Scientist: A binder for this site on MraZ, a transcriptional regulator from Moorella thermoacetica, has to cover oily, aromatic side chains while accommodating the charged groups beside them, which are costly to pull out of water.

The target sequence is: MFMGEYHHTIDDKGRLIIPARFREELGVKFVITKGLDNCLFVYPMQGWAEMEQKLRSLPFTRADARAFVRFFFSGATECELDRQGRILLPGNLREYARLDKEVVVVGVSTRVEIWSRSRWEEYCRETSDQYEALAEKMVDFDI

The starting minibinder, 63 residues long, is: SIRDMSYEERIAMAQELMRAIFSGEAPKAFAKYGMKVKNDRQGGRVMMLIIEMLYDLKKRLEQ

Predicted starting complex, target first:
Amino acid sequence: MFMGEYHHTIDDKGRLIIPARFREELGVKFVITKGLDNCLFVYPMQGWAEMEQKLRSLPFTRADARAFVRFFFSGATECELDRQGRILLPGNLREYARLDKEVVVVGVSTRVEIWSRSRWEEYCRETSDQYEALAEKMVDFDI
Amino acid sequence: SIRDMSYEERIAMAQELMRAIFSGEAPKAFAKYGMKVKNDRQGGRVMMLIIEMLYDLKKRLEQ
């Protein structure tokens, strides 16, 4: 489980240090993809595979499941940490997330997210109430 | 209310929302169920949460 908010910078080669607390759970190889609000999502390889399995186990049509996988996971790329705990962020992903020098790396349960500092601050102001309300509704799904 | 929906009704809701995301209509469709999403991308993020919860519900029902 990933938790916490860490402030780092991207170096002149596009490398970003991953917080040490996240490295063990991310593992040797993991997936980075475009997020849903001009950020990046990072998943452990096992968590990525588990998400697809969960989707496929639900009674959706194969066409709907495949379309959602394409929509949500488009642009995904496999990554590894270097010896110093850094990832190289491809230029297209940095552009998508509008990353500059200052970056926030945040743990969000099953994934890590990478945000520009300004976008993270804007996002937190804009959406925090919405997700809390959804969580309350979803907890009541019990039989 | 989502709280009052059966598992099958929640699956049908998820299918509707998923298809709305594909067609660029997520804000309208999510609002029908009392969920506010800014755009299809946020809709996708909320859909992932819904998928996780439906999976957990499915597992509980199988016990």
């Amino acid at each position: 489980m990933f938790m916490g908010e860490y402030h780092h910078t991207i170096d002149d080669k596009g490398r970003l240090i991953i917080p040490a607390r996240f490295r063990e759970e991310l593992g040797v190889k993991f997936v980075i993809t475009k997020g849903l609000d001009n950020c990046l999502f990072v998943y452990p390889m096992q968590g990525w595979a588990e998400m697809e399995q969960k989707l496929r186990s639900l009674p959706f049509t194969r066409a709907d499941a495949r379309a959602f996988v394409r929509f949500f996971f488009s642009g995904a790329t496999e990554c590894e940490l270097d010896r110093q705990g850094r990832i190289l962020l491809p230029g297209n992903l940095r552009e998508y997330a509008r990353l500059d020098k200052e970056v926030v790396v945040v743990g969000v349960s099953t994934r890590v997210e990478i945000w520009s500092r300004s976008r993270w601050e804007e996002y937190c102001r804009e959406t925090s109430d919405q997700y809390e309300a959804l969580a309350e509704k979803m907890v009541d799904f019990d039989i | 209310s989502i709280r009052d929906m059966s598992y099958e009704e929640r699956i049908a809701m998820a299918q509707e929302l998923m298809r709305a995301i594909f067609s660029g209509e997520a804000p309208k469709a999510f609002a029908k169920y009392g969920m506010k999403v800014k755009n299809d991308r946020q809709g996708g993020r909320v859909m992932m949460l819904i998928i996780e919860m439906l999976y957990d519900l499915k597992k509980r029902l199988e016990q």

How are edits to it judged?

Colleague: Structures and binding changes alike are computed by a model, not measured. Each step edits the binder and is compared with the parent, the best design so far.

Scientist: The first step is R45->W/E52->V/L54->Y, in helix 3. On the target, R45 touches L36, pairs with E113, hydrogen-bonds to Y123 and sits near R111. Binder E52 pairs with target K54, and binder L54 touches target L58. What happens?

Colleague: Predicted binding is far weaker. The model cannot place the variant reliably, so the loss of salt bridges is only a possible cause.

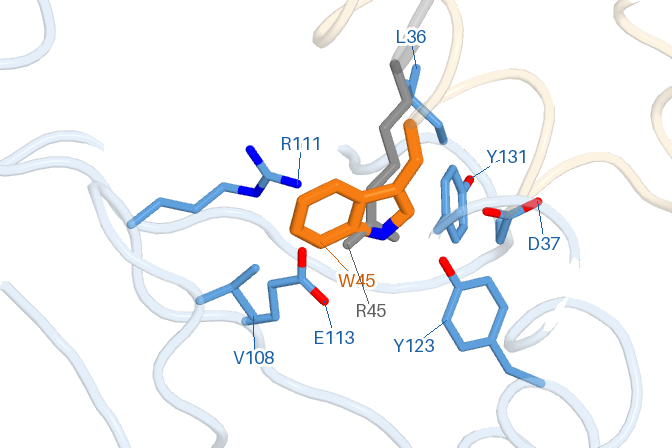
R45->W overlaid on the parent's pose, with the old side chain gray, the new one orange and target residues, including L36, E113 and Y123, blue. In every panel, a dashed line is a polar contact in that particular model; the text goes by what most predictions agree on, which may be fewer bonds.

Scientist: What about R3->K/I21->W? Loop residue R3 touches target D140, and I21 in helix 1 rests on target F71.

Colleague: The predicted effect is negative. K3 only grazes target D140, W21 lies against target F68 instead, and binder K36 loses its backbone hydrogen bond to target Q130. The bulky indole may shift the binder's seating.

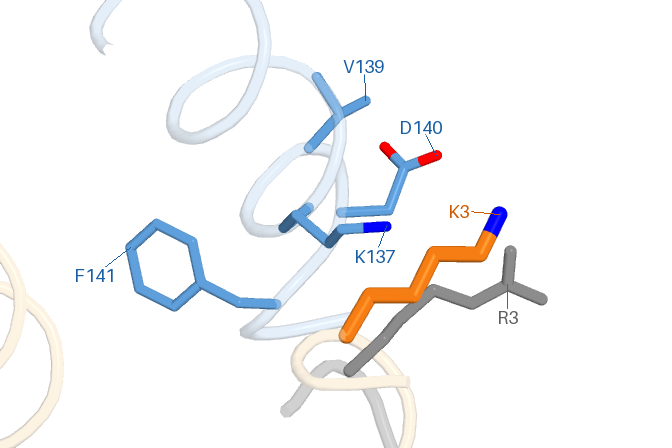
R3->K beside target D140 and F141.

Scientist: And R45->M/I51->W/L61->I, in helix 3? R45 has its original partners, I51 meets target L55, L58 and F68, and L61 has no consistent contact.

Colleague: Predicted binding drops sharply, and no dependable bound arrangement emerges. Tryptophan might crowd that hydrophobic patch, but there are no contacts to confirm it.

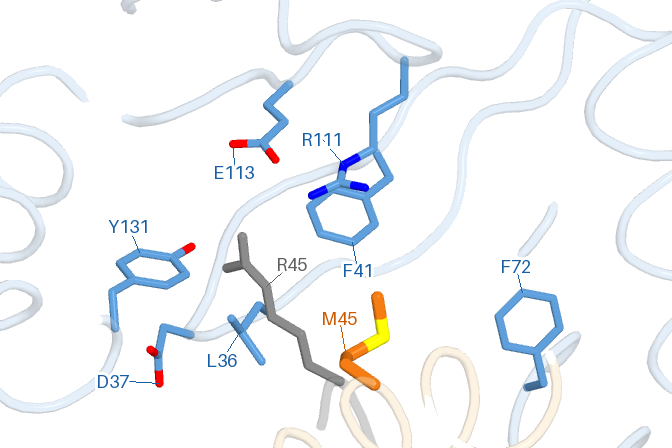
R45->M with target L36, F41, F72 and E113.

Scientist: Next is R45->Y/M53->K. Besides the same arginine, this replaces a helix 3 methionine lying against target M138 and F141.

Colleague: Predicted binding is stronger, and this becomes the parent. Y45 nestles against target G35, L36, F41 and F72 and hydrogen-bonds to the backbone of K34. K53 keeps target F141 and forms a salt bridge with D142. Tyrosine plausibly suits an oily pocket with a polar edge, though either edit could supply the gain.

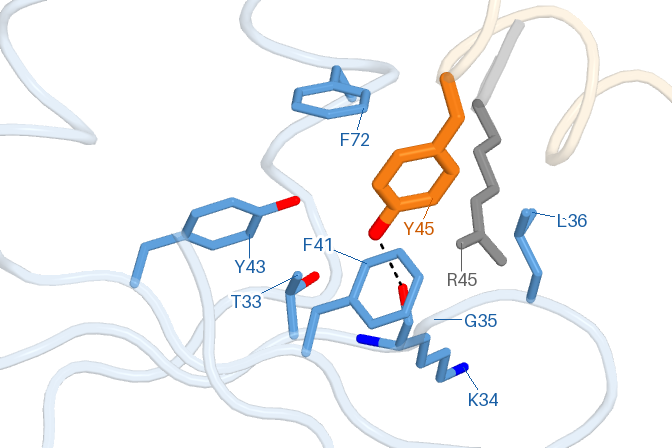
R45->Y among target K34, G35, L36, F41 and F72.

Scientist: What does F22->R/K36->A do? F22 in helix 1 touches target A67 and F68, while loop residue K36 just brushes target Q130 and L134.

Colleague: Predicted binding is essentially unchanged, so the parent stays. R22 retains target A67, and A36 has no lasting contact. Neither original side chain seems essential.

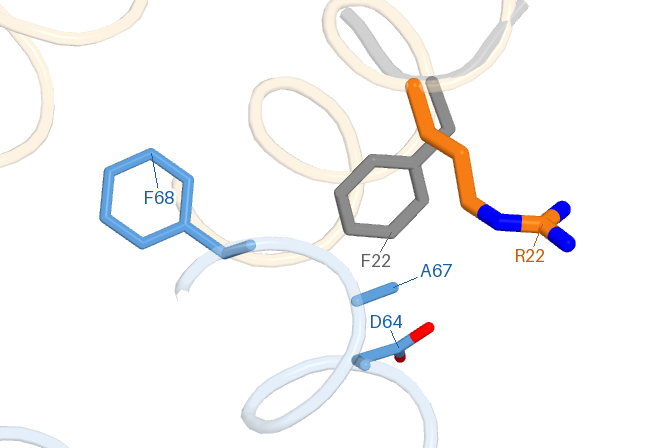
F22->R near target D64, A67 and F68.

Scientist: How about Y45->L/Y55->K? Y45 occupies the pocket just described, and Y55, further along helix 3, leans on target K54 and S57.

Colleague: The predicted effect is strongly negative. The variant's placement is too uncertain to read contacts from. Either tyrosine, or both, may help seat the helix.

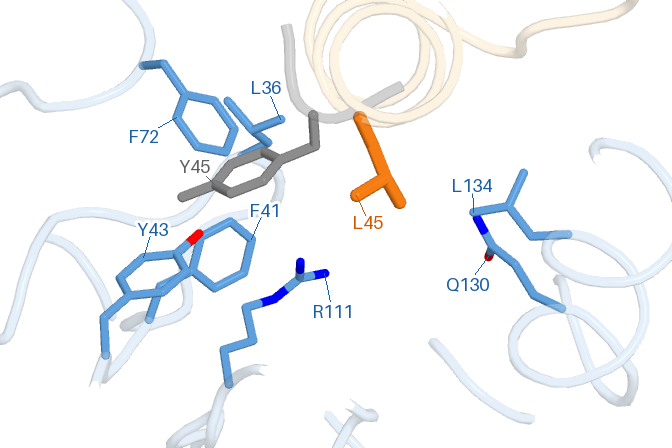
Y45->L with target L36, F41, Y43 and F72.

Scientist: Then F22->A/L49->E? F22 contacts target A67 and F68, and L49 in helix 3 touches target M138.

Colleague: Predicted binding is far stronger, and both edits are carried forward. A22 still meets target A67, while E49 hardly reaches M138. Binder I21 gains target F68, binder M35 gains target F141, and binder Q15 hydrogen-bonds to the backbone of target T61. A smaller residue may let helix 1 settle better, but its share cannot be separated from the glutamate's.

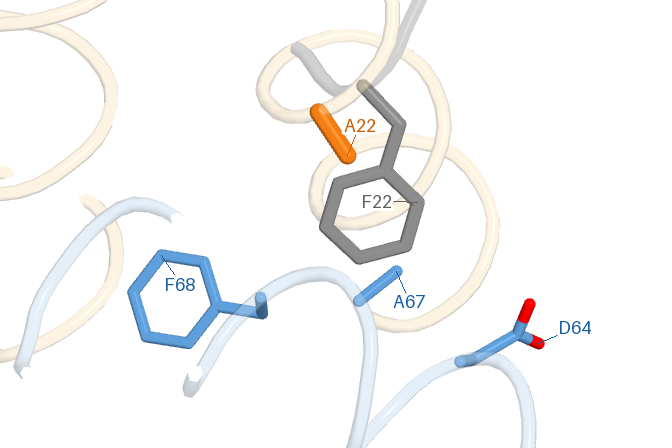
F22->A facing target D64, A67 and F68.

Scientist: Consider R41->K/G44->A/Y45->H, in helix 3. R41 lies against target K34 despite their like charges, G44 skims target F68 and F72, and Y45 sits in its pocket.

Colleague: Binding is predicted to be much weaker. A44 reaches target F68, F71 and F72, and K41 grazes target F71 and Y96. H45 keeps only target L36 and F41, without the backbone hydrogen bond. Histidine is probably too short and polar to stand in for tyrosine.

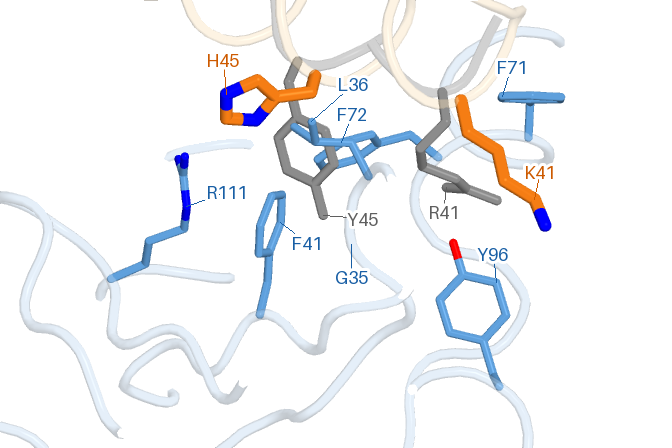
Y45->H and R41->K with target L36, F41, F71 and Y96.

Scientist: What of I2->V/Y45->L? Loop residue I2 touches target D140 and F141, and Y45 bonds to the backbone of target K34.

Colleague: There is a large negative predicted effect. V2 keeps only target F141. L45 touches the same pocket residues as tyrosine but cannot make its hydrogen bond, which suggests that hydrophobic contact alone is insufficient. The valine may contribute too.

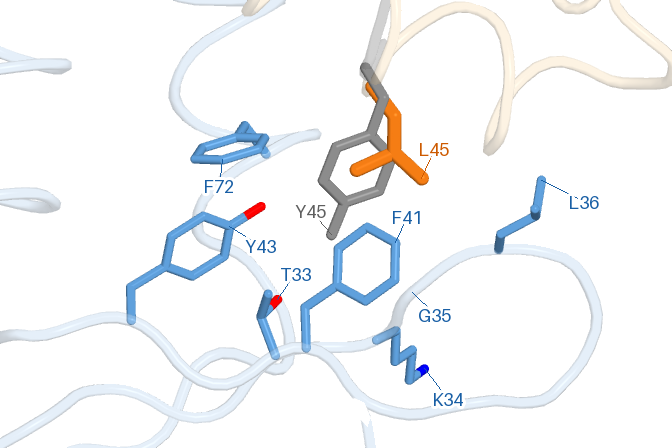
Y45->L among target K34, G35, L36, F41 and F72.

Scientist: And R41->F/Y45->L/I51->L? R41 and Y45 both contact target K34, while I51 touches target K54, L55 and L58.

Colleague: Predicted binding is again far weaker. F41 of the binder meets target K34 and F71, and L51 reaches target L55, L58, F60 and F68. L45 occupies the pocket without the hydrogen bond, and binder Q15 trades its bond to target T61 for one to D64. Extra oily contact apparently does not compensate.

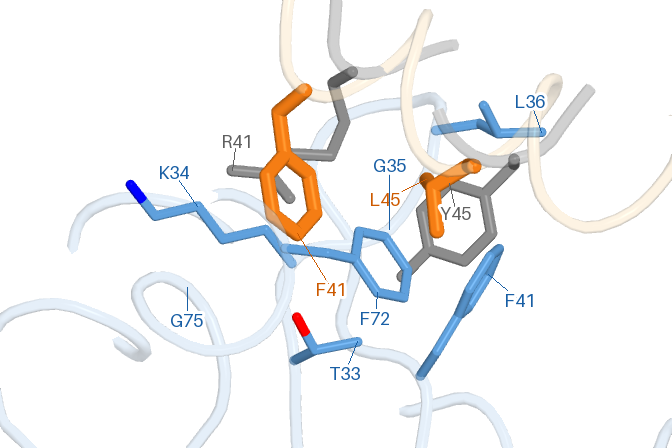
Y45->L and R41->F beside target K34, L36, F41 and F72.

Scientist: What follows from R3->Y/V46->L/M48->Y? R3 forms a salt bridge with target D140. In helix 3, V46 touches target L134, and M48 contacts target M51, F68, F72 and F73.

Colleague: The predicted effect is heavily negative. Y3 has no stable partner, and L46 moves to target M138. Y48 touches target Y43, M51 and F72, giving up F68 and F73. A rigid, polar-tipped ring probably fits this aromatic cluster less well than flexible methionine.

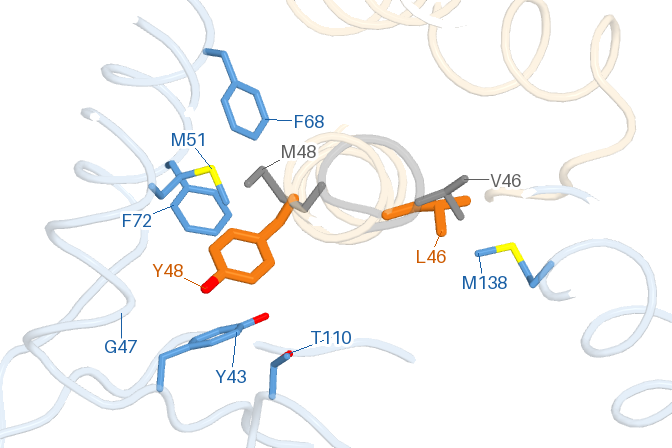
M48->Y and V46->L with target Y43, M51, F72 and M138.

Scientist: How does G44->A/Y45->D/K53->D fare? G44 skims target F68 and F72, Y45 holds its pocket, and K53 touches target M138 and F141 and pairs with D142.

Colleague: Much weaker binding is predicted. A44 again meets target F68, F71 and F72, but D45 retains only target L36 and F41. D53 disengages, and binder R3 loses target D140. Aspartate is likely costly in an oily pocket, and at position 53 it may repel the target's acidic tail.

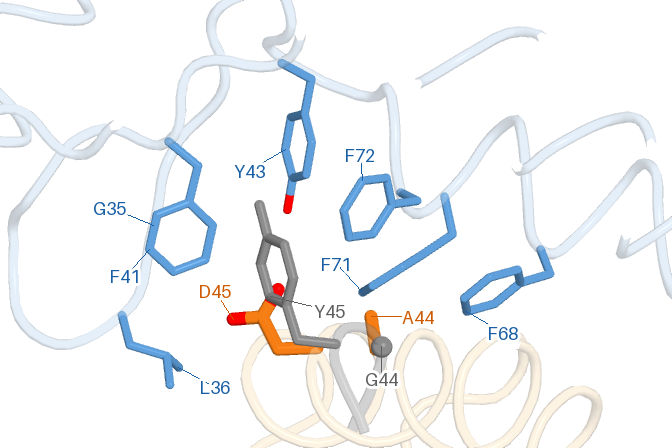
Y45->D and G44->A near target L36, F41, F68, F71 and F72.

Scientist: Take I2->K/Q15->H/M48->V. I2 touches target D140 and F141, Q15 in helix 1 contacts target F60 and the T61 backbone, and M48 sits in the aromatic cluster.

Colleague: Predicted binding weakens. K2 scarcely reaches target D140, and H15 touches target F60 and D64 without the T61 hydrogen bond. V48 keeps target M51 and F72 but misses F68 and F73, as tyrosine does. Valine probably lacks the reach.

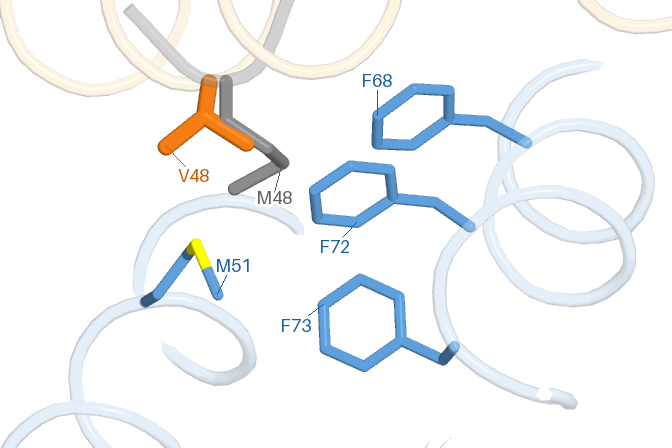
M48->V with target M51, F68, F72 and F73.

Scientist: What about Y45->I/L57->Y? Y45 has its pocket contacts, and L57 in helix 3 rests on target I143.

Colleague: The effect on predicted binding is negative. Y57 still touches target I143, whereas I45 keeps target G35, L36 and F41 but loses F72 and the K34 hydrogen bond. That makes position 45 the likelier cause.

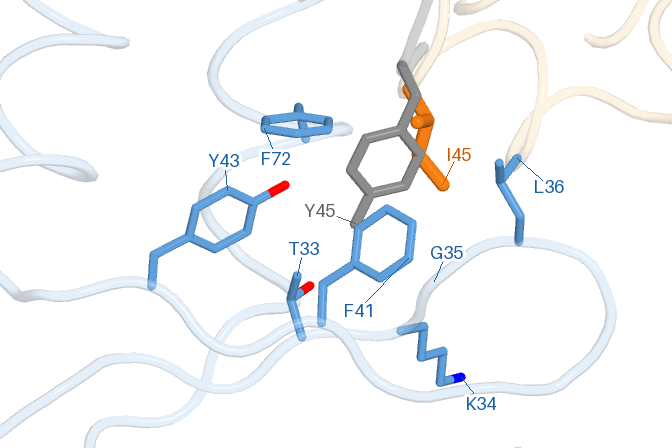
Y45->I among target G35, L36, F41 and F72.

Scientist: And R3->F/K58->Q? R3 pairs with target D140, while K58 in helix 3 touches target L58 and hydrogen-bonds to the S57 backbone.

Colleague: The predicted effect is about neutral, and the parent is retained. Q58 reproduces lysine's contacts, and F3 makes no persistent ones. It seems that neither the charge at 58 nor the salt bridge from 3 is indispensable.

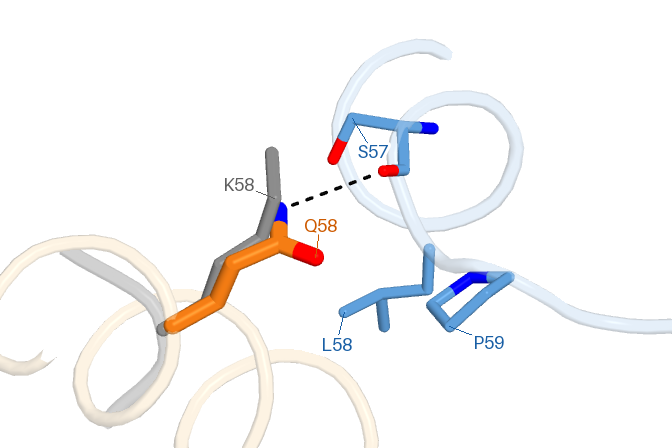
K58->Q beside target S57, L58 and P59.

Scientist: Then R3->H/R41->Y/K53->N? R3 pairs with target D140, R41 abuts target K34, and K53 contacts target M138, F141 and D142.

Colleague: Predicted binding comes out weaker. H3 touches target I143, Y41 moves to target F71, and N53 keeps only target F141. Removing these salt bridges together may reduce attraction to the acidic tail, though the edit at 41 could also matter.

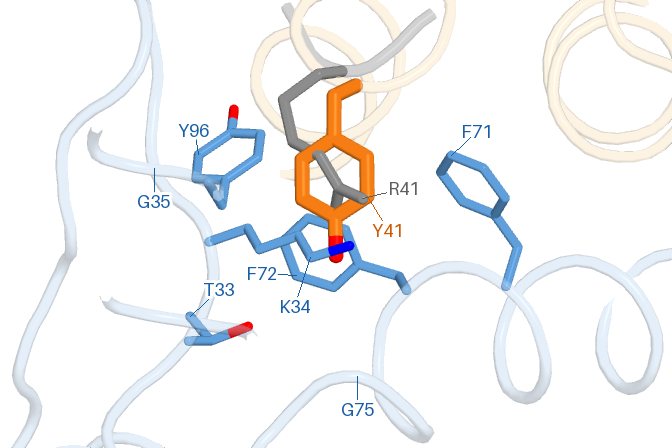
R41->Y with target K34, F71, F72 and Y96.

Scientist: What does A12->P/Q15->N/D40->P do? A12 in helix 1 has no regular partner, Q15 contacts target F60 and the T61 backbone, and D40 in helix 3 touches target F71.

Colleague: The predicted effect is positive, so these edits are kept. N15 lies against target F60, T61 and D64, hydrogen-bonding to both the backbone and side chain of T61. P12 has no regular partner either, and P40 keeps target F71. Binder Y7, M18 and I51 gain target L58, A65 and F60, respectively, while binder I2 and R3 leave target D140. The shorter amide may fit this target loop better, although the prolines could also reshape the helices.

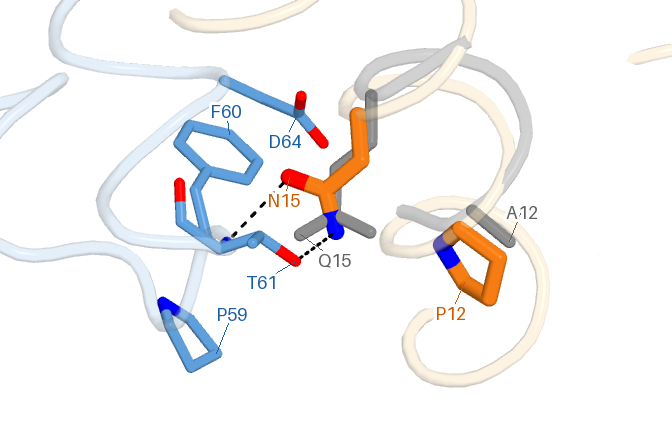
Q15->N and A12->P near target P59, F60, T61 and D64.

Scientist: Which design is best overall?

Colleague: That one, carrying A12->P/Q15->N/F22->A/D40->P/R45->Y/L49->E/M53->K. Its interface is confidently modelled, and its predicted binding is far stronger than the starting design's.

Its sequence is: SIRDMSYEERIPMANELMRAIASGEAPKAFAKYGMKVKNPRQGGYVMMEIIEKLYDLKKRLEQ

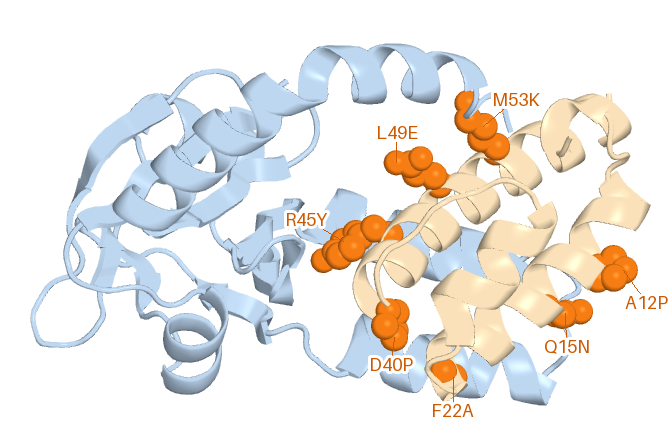
The whole final complex, with the target pale blue, the binder pale orange and side chains that differ from the start as orange spheres.

Scientist: So what does this target want from a binder?

Colleague: Every step combines edits, so individual preferences are inferences. On binder helix 3, the predictions favor tyrosine at 45, with its ring against target L36, F41 and F72 and a hydrogen bond to the K34 backbone. They favor flexible methionine at 48 for target M51, F68, F72 and F73, with binder I51 and L54 covering the oily patch of target L55, L58 and F60.

On helix 1, they favor an amide at 15 that can bond to target T61, hydrophobic residues at 18 and 21 against target F68, and a small residue at 22, at least alongside glutamate at 49. Some positive charge near the target's acidic tail, from binder position 3 or 53, also looks useful, although the pairings shift.

They disfavor a short or bulky replacement at 48 and acidic residues at 45 and 53. Most consistently, they disfavor giving up the tyrosine at 45, even for a hydrophobic side chain that touches the same pocket.